A phenylalanine sits on a helix of our target, a winged helix-turn-helix domain from Prevotella, with a glycine just before it and another a little further on. That puts a big aromatic ring beside a stretch with almost no side-chain bulk, and this is the surface our 114-residue nanobody is modelled against. Nothing here has been made or tested in a lab, so every structure and binding effect is a prediction.

The target: MVEKKNVTKTTTKRTATKKACVKKAPVKVDLSSENVGFKAGDVYNALVAENRGLAVSEIAKTANISIEEAYLGIGWLLKEGKINSEDEKLVLA

The starting nanobody: QVQLVETGGGLVQPGGSLRLSCTASGFDISDYMMTWYRQAPGKQRELVAVISRSGGSTNYTDSVRGRFTISRDNTKNMVYLQMNSLKPEDTAVYYCNVWFGSSWGQGTQVTVSS

Computed backbone of the complex, before any changes:
Amino acid sequence: MVEKKNVTKTTTKRTATKKACVKKAPVKVDLSSENVGFKAGDVYNALVAENRGLAVSEIAKTANISIEEAYLGIGWLLKEGKINSEDEKLVLA
Amino acid sequence: QVQLVETGGGLVQPGGSLRLSCTASGFDISDYMMTWYRQAPGKQRELVAVISRSGGSTNYTDSVRGRFTISRDNTKNMVYLQMNSLKPEDTAVYYCNVWFGSSWGQGTQVTVSS
């Protein structure tokens, strides 16, 4: 009987745009070594395509990956010596 | 000791297909993610395709997604790249390597022209 009352409250708009206001949506990143390696490849190619130093946000946008994924790929490439950090940007080594 | 030999390149018309092969020696590819790169004249080498150690997962650069397929045969120590619907912009020397590799073969030339 109470179902009628939630009409005004909008029963669980499960696709509710209001979730954007909460900013608690989990970022699901696959932490397997193979997926992290794939993200390193995406980061590498973003730097090759732009042929200049890129900030992390620019890398994520260019590679069409999340910021979290970009950081994982960047860490991989830094460890391998394939990129360097210069003035808060990443450059090909 | 480590060697990578790429074969299968050639001259093909737009819309055509080629299958590249990579024979690895001096190490066991089953321990590594394997990749294809390409380098056009005057450009930096770019990563084209990558495949997981078992072959269960792959990824591609956007310009080839849906047209190219990377595969591997760990028992033969070989990696392949099937290239379909070829375009002039795919013209490059193609190389295989491990993701971390610094040893390069001679590559195989792919030329797509009408």

Numbering runs straight along each chain, with no antibody scheme. The phenylalanine is the target's F38, and the nanobody surrounds it with M33 from CDR1 and V50, S57 and N59 from CDR2. In CDR3, W99 and F100 reach the target's W76 on another helix. A script picks the mutations, always in the nanobody, and applies them to the best design so far, which we'll call the template.

We begin with R53→H + S57→G. R53 forms a salt bridge with the target's E34, and S57 rests against its F38. The call on this pair is probable impairment of binding. The model cannot place the mutant with confidence, so there are no new contacts to inspect. Histidine is shorter than arginine and mostly uncharged, which could cost the salt bridge, while glycine leaves no side chain to meet the ring.

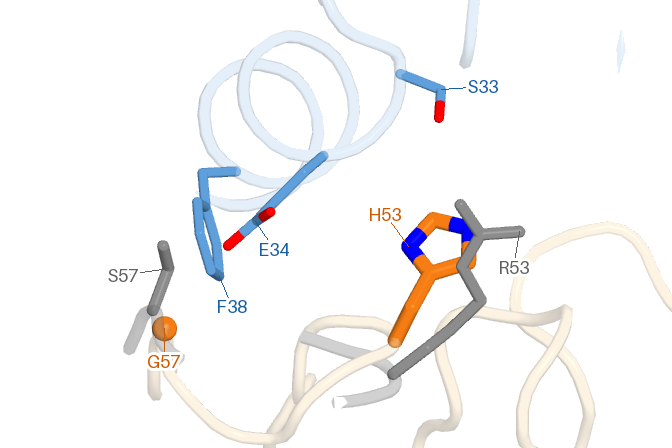
R53→H + S57→G near the target's S33, E34 and F38, with old side chains in gray, new ones in orange and target residues in blue. Each close-up shows one of several predicted models, with close polar atoms joined by dashes; a bond that most other predictions lack is treated as absent in the text.

S52→D + N59→R changes two other CDR2 residues: S52 lies against the target's E34, and N59 against its F38. Probably, this leaves the nanobody binding less tightly, and again no reliable pose emerges. An aspartate beside a glutamate invites repulsion, though the long arginine could also be hard to accommodate.

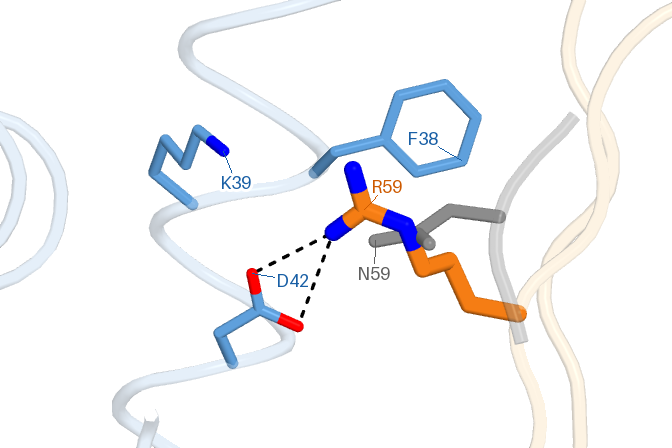
N59→R beside the target's F38, K39 and D42.

D28→T + M33→Y moves to CDR1. D28 has no lasting contact, whereas M33 spans the target's E34, G37 and F38. The mutant should bind less avidly than the template. Its position is uncertain, but a rigid tyrosine may be unable to follow the helix as a flexible methionine does.

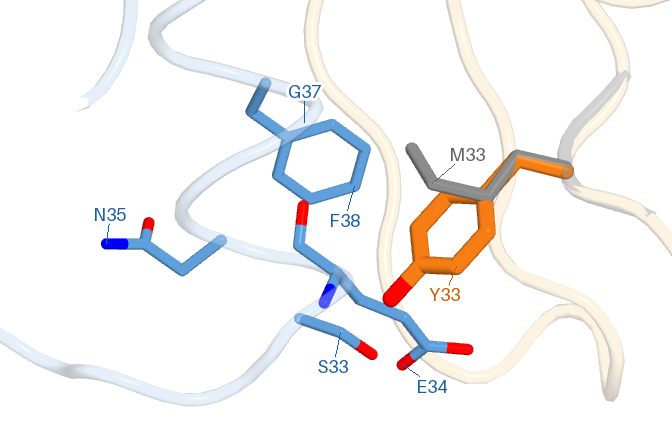
M33→Y, laid onto the template's pose, with the target's E34, G37 and F38.

M33→L + N59→M alters two residues that both touch the target's F38. The verdict is probable impairment, with no dependable pose. Leucine keeps the greasy character but branches and has less reach, and methionine gives up asparagine's polar amide. Being hydrophobic is apparently not enough to suit this patch.

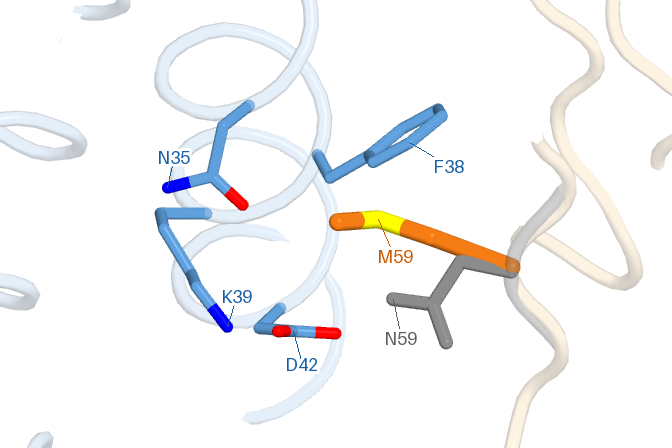
N59→M, laid onto the template's pose, near the target's F38, K39 and D42.

S57→Y + F100→N adds a ring in one place and removes one in another. S57 touches the target's F38, and F100 sits against its W76 and E80. This probably loosens binding, and the model settles on no clear arrangement. Asparagine would cover a tryptophan poorly, and tyrosine may crowd a spot that held a serine.

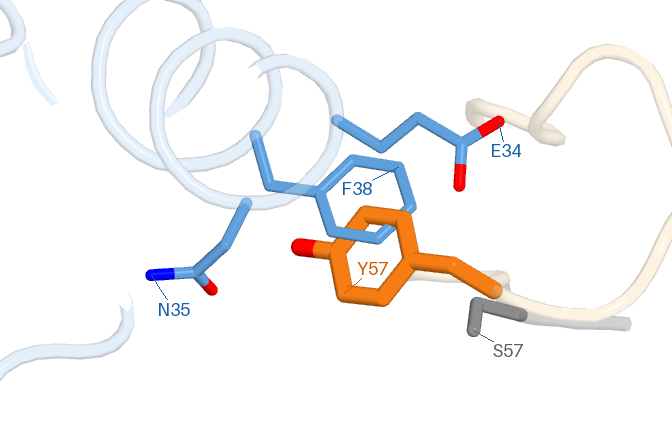
S57→Y, laid onto the template's pose, near the target's E34, N35 and F38.

S57→E + F100→W + G101→T revisits those two positions and adds G101, which only grazes the target's K82. The mutant should bind less avidly than the template. Without a trustworthy pose, the cause is open: an acid near the target's E34, a larger ring at 100, or lost flexibility in CDR3.

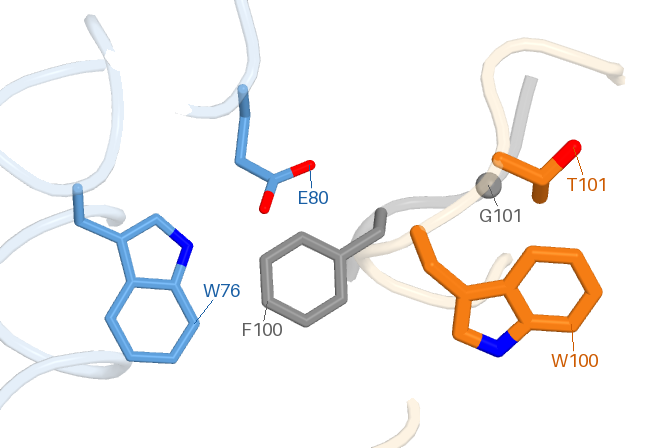
F100→W + G101→T, laid onto the template's pose, with the target's W76 and E80.

M33→G + T58→I replaces the methionine lying across the target's helix and a threonine that just brushes its F38. The prediction is impairment, and the nanobody finds no convincing seat. Removing the methionine side chain plausibly leaves a gap over the target's G37, which has no side chain to fill it.

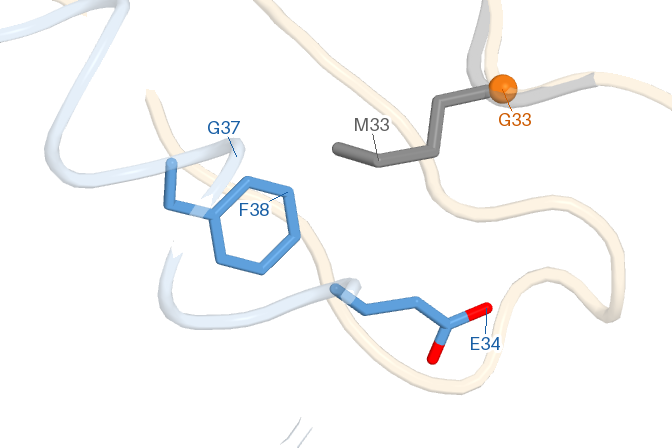
M33→G, laid onto the template's pose, opposite the target's E34, G37 and F38.

S52→R + F100→M changes the serine against the target's E34 and the ring against its W76 and E80. Probably, the nanobody holds on less tightly, and its placement is unresolved. Arginine complements E34 on paper, yet designs with either charge at 52 have now fallen short. Space may be limited there, or the accompanying mutations may be responsible.

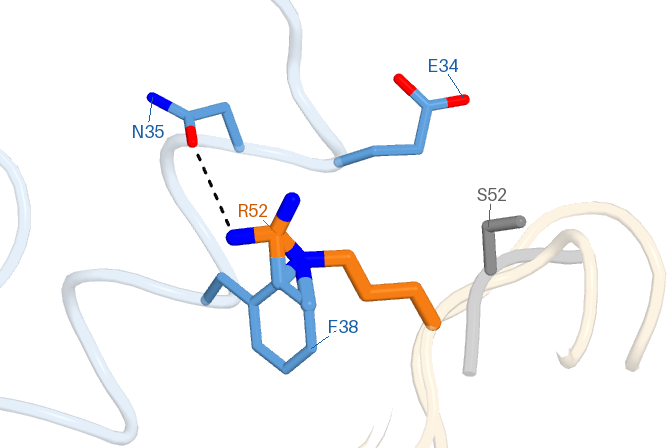
S52→R near the target's E34, N35 and F38.

Y32→F + M33→Q pairs a residue with no steady contact and the methionine over the target's E34, G37 and F38. This mutant should bind less avidly than the template, and it lacks a credible pose. Glutamine has roughly methionine's length, but its polar tip may be a poor partner for an aromatic ring.

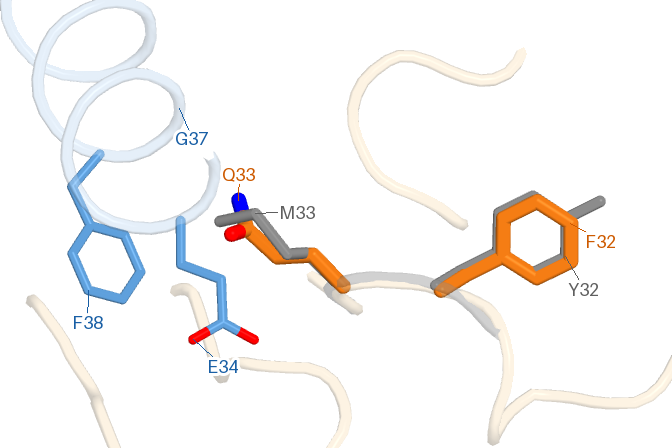
Y32→F + M33→Q, laid onto the template's pose, with the target's E34, G37 and F38.

N59→M + F100→I + G101→D changes residues that touch the target's F38, touch its W76 and E80, and skim its K82, respectively. The result is probable impairment, with the docking left uncertain. Isoleucine lacks the flat face of phenylalanine, but the other two mutations could contribute. After all these designs, the starting nanobody is still the template.

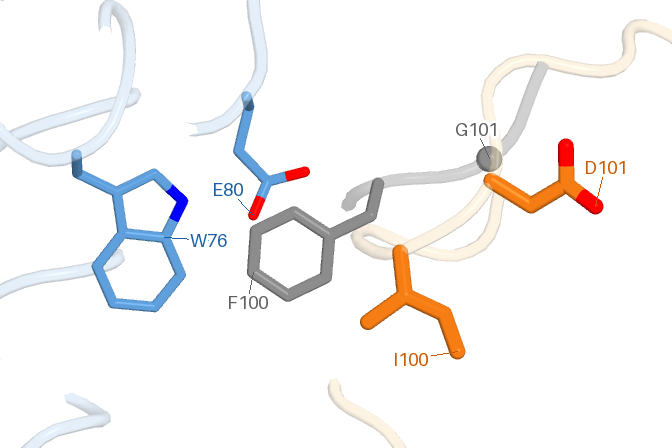
F100→I + G101→D, laid onto the template's pose, with the target's W76 and E80.

V50→I + W99→F enlarges the valine against the target's F38 and shrinks the tryptophan against its A40, G41 and W76. Probably, this leaves the nanobody binding more tightly. I50 stays on F38, while F99 keeps the tryptophan's partners and adds the target's G37. The framework's L47 also picks up the target's Y44. A smaller ring may let the nanobody settle closer to the glycines, and isoleucine may fill the space beside F38 better. Their shares cannot be separated, and both go into the new template.

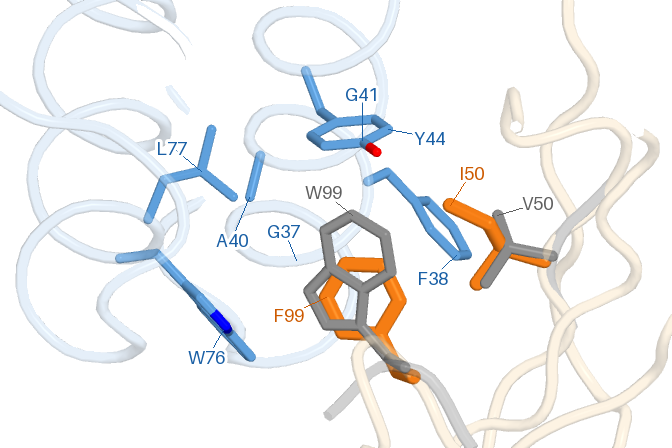
V50→I + W99→F among the target's G37, F38, A40, G41 and W76.

T58→W + G101→A + S102→D works at the edges. T58 brushes the target's F38, G101 has no steady contact in this template, and S102 grazes the target's K82. The mutant should bind more avidly than the template. D102 now forms a salt bridge with K82, while A101 touches that lysine lightly and W58 still only skims F38. The charge pair is the most visible explanation, though it is not tested alone, and the gain comes despite L47 losing the target's G41 and Y44. All three mutations carry forward.

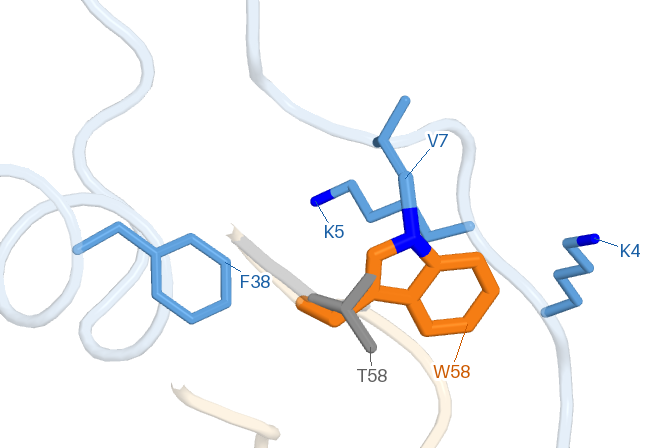
T58→W, with the old binder laid onto the new pose, near the target's K4, K5, V7 and F38.

W58→T + F100→G restores the threonine and strips away a ring. W58 is in slight contact with the target's F38. F100 by now nestles among the target's A40, Y44, L77 and K82, with a backbone hydrogen bond to that lysine. The call is probable impairment, and a large one. No reliable pose remains. Glycine would empty a largely hydrophobic niche, which seems the likelier cause, although losing the tryptophan may matter too.

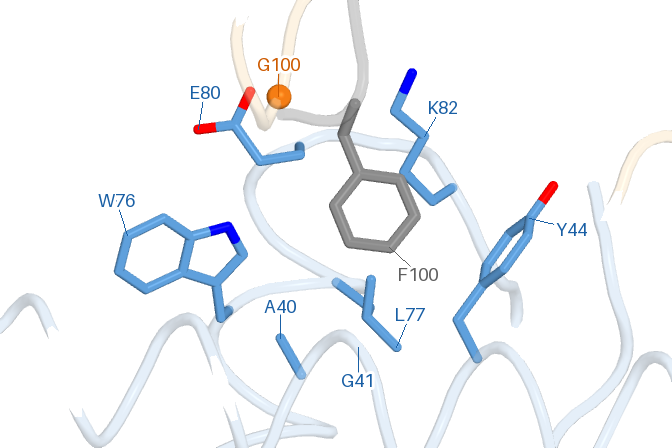
F100→G with the target's A40, Y44, W76, L77 and K82.

I50→V + F100→D trims the residue on the target's F38 and puts an acid in that same niche. Probably, the nanobody binds far less tightly, and the model cannot position it securely. Valine served at 50 in the starting design, so suspicion falls on the aspartate, which would be costly to bury beside the target's Y44 and L77.

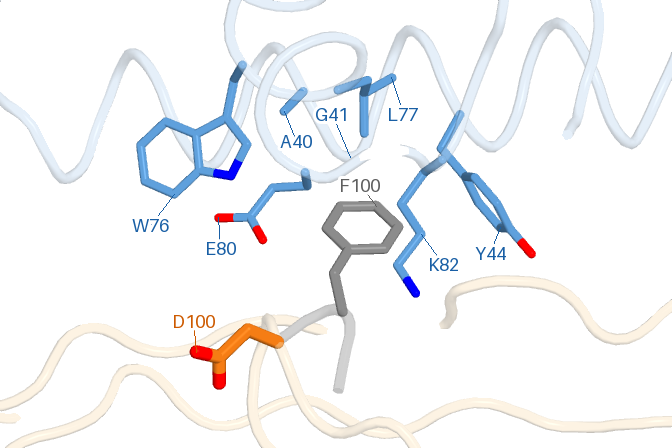
F100→D, laid onto the template's pose, near the target's Y44, L77, E80 and K82.

S54→P + G56→L reshapes the tip of CDR2, where S54 makes no steady contact and G56 grazes the target's K4. The mutant should bind much less avidly than the template. P54 touches the target's E34 only faintly, L56 finds no lasting partner, and the nanobody's M33 loses its contact with E34. Adding a proline and removing a glycine both restrict the backbone, so a distorted loop may be disturbing its neighbours.

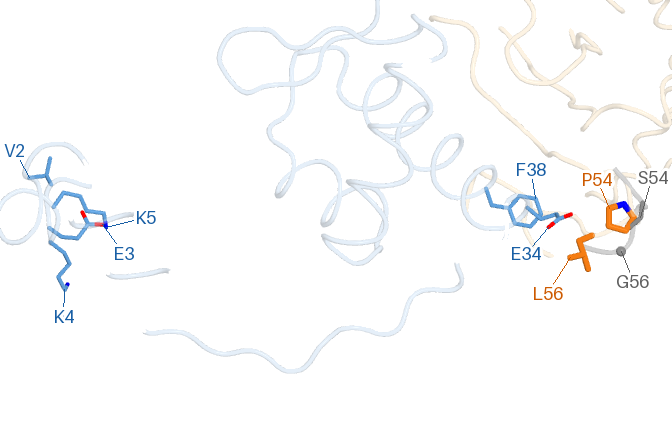
S54→P + G56→L near the target's K4, K5, E34 and F38.

S54→D + F100→V + A101→D changes the free serine, the ring in the target's Y44 and L77 niche, and the alanine skimming its K82. The forecast is severe impairment, with no clear pose. Valine probably underfills the niche, and the new acids may sit uneasily near the target's E34 and E80.

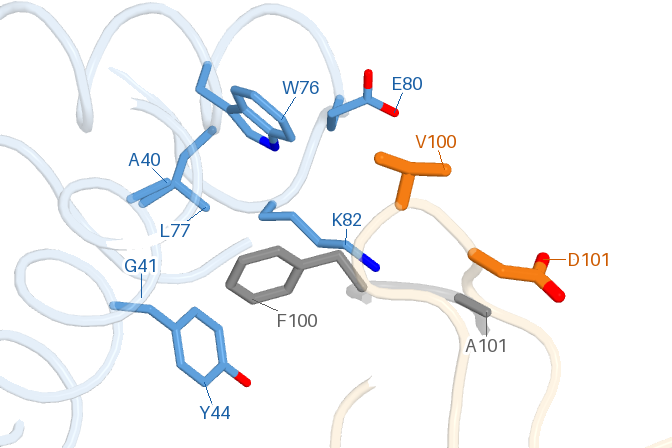
F100→V + A101→D with the target's Y44, L77, E80 and K82.

M33→W + S54→G + W58→T replaces the methionine on the target's E34, G37 and F38, the uninvolved serine, and the tryptophan brushing F38. Binding is probably much weaker, and the arrangement of the complex is uncertain. Larger, smaller and polar replacements for M33 have all appeared in poorer designs. That suggests a close fit for methionine, though each came with other mutations.

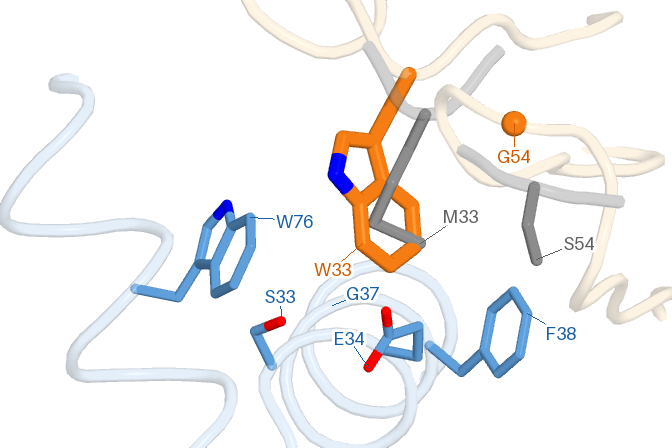
M33→W + S54→G near the target's E34, G37, F38 and W76.

G56→N + S57→G shifts a glycine one place along. G56 grazes the target's K4, and S57 rests on its F38. The mutant should bind about as well as the template. N56 has no steady partner, and G57 keeps only a faint touch on F38. The serine's contact looks dispensable here, which hints that R53→H was the bigger problem in our first design. The template stays unchanged.

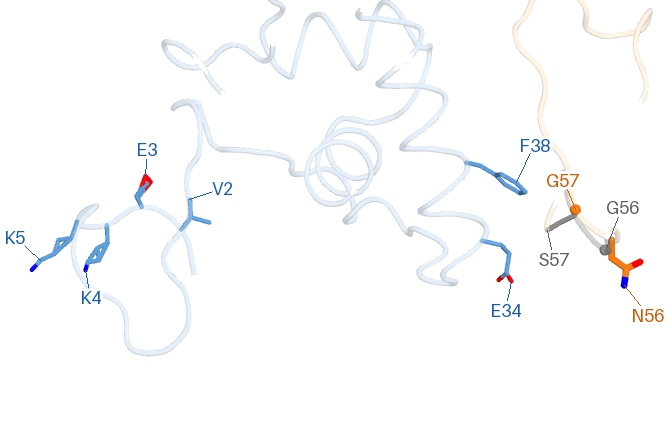
G56→N + S57→G near the target's K4, K5, E34 and F38.

G56→N + F99→L combines the same replacement for the glycine near the target's K4 with a change to the ring touching its G37, A40, G41 and W76. The call is probable improvement, and a large one. L99 keeps G37 and W76 but lets go of A40 and G41, and N56 now leans on the target's K5. The nanobody's L47 regains G41, and its R53 adds close contact and a backbone hydrogen bond with the target's E34, while its Q44 loses a hydrogen bond to the target's N51. A smaller residue at 99 may let the whole nanobody seat better. G56→N brought no gain alongside S57→G, but it does make a contact here, so the credit stays with the pair. Both are kept.

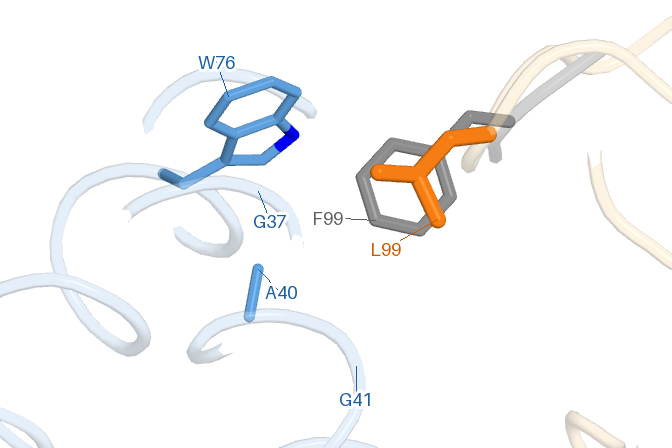
F99→L with the target's G37, A40, G41 and W76.

That design is the best overall. It carries V50→I + G56→N + T58→W + W99→L + G101→A + S102→D, has a confidently modelled interface, and is predicted to bind far better than the starting nanobody.

Its sequence: QVQLVETGGGLVQPGGSLRLSCTASGFDISDYMMTWYRQAPGKQRELVAIISRSGNSWNYTDSVRGRFTISRDNTKNMVYLQMNSLKPEDTAVYYCNVLFADSWGQGTQVTVSS

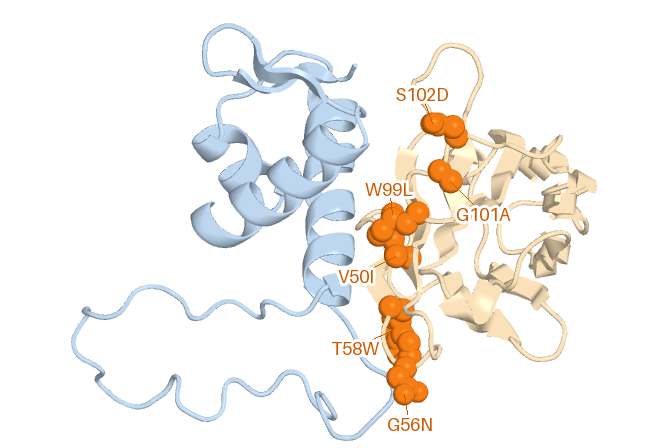
The whole final complex, with the target in pale blue, the nanobody in pale orange and the side chains that differ from the start as orange spheres.

So what does this target want? The predictions favor a snug hydrophobic cover for its G37 and F38, with a flexible methionine at binder position 33 and an isoleucine at 50. At 99, between the target's G37 and W76, they favor a modest hydrophobic side chain: the designs improve as tryptophan gives way to phenylalanine and then leucine. At 100 they favor keeping phenylalanine, which ends up against the target's A40, G41, Y44, L77 and K82.

Around that core, the favored design matches charges, with R53 on the target's E34, D102 on its K82 and the framework's R65 on its E3. Hydrogen bonds fill in the rest: N59 to the target's D42 and M1, W58 to its E3, and the backbones of R45 and L47 to its Y44 and N45.

The predictions argue against replacing M33 or F100, giving up R53 or N59, putting a charge at 52, and stiffening the tip of CDR2. Since every design changes several residues at once, these are best read as leanings for any single position.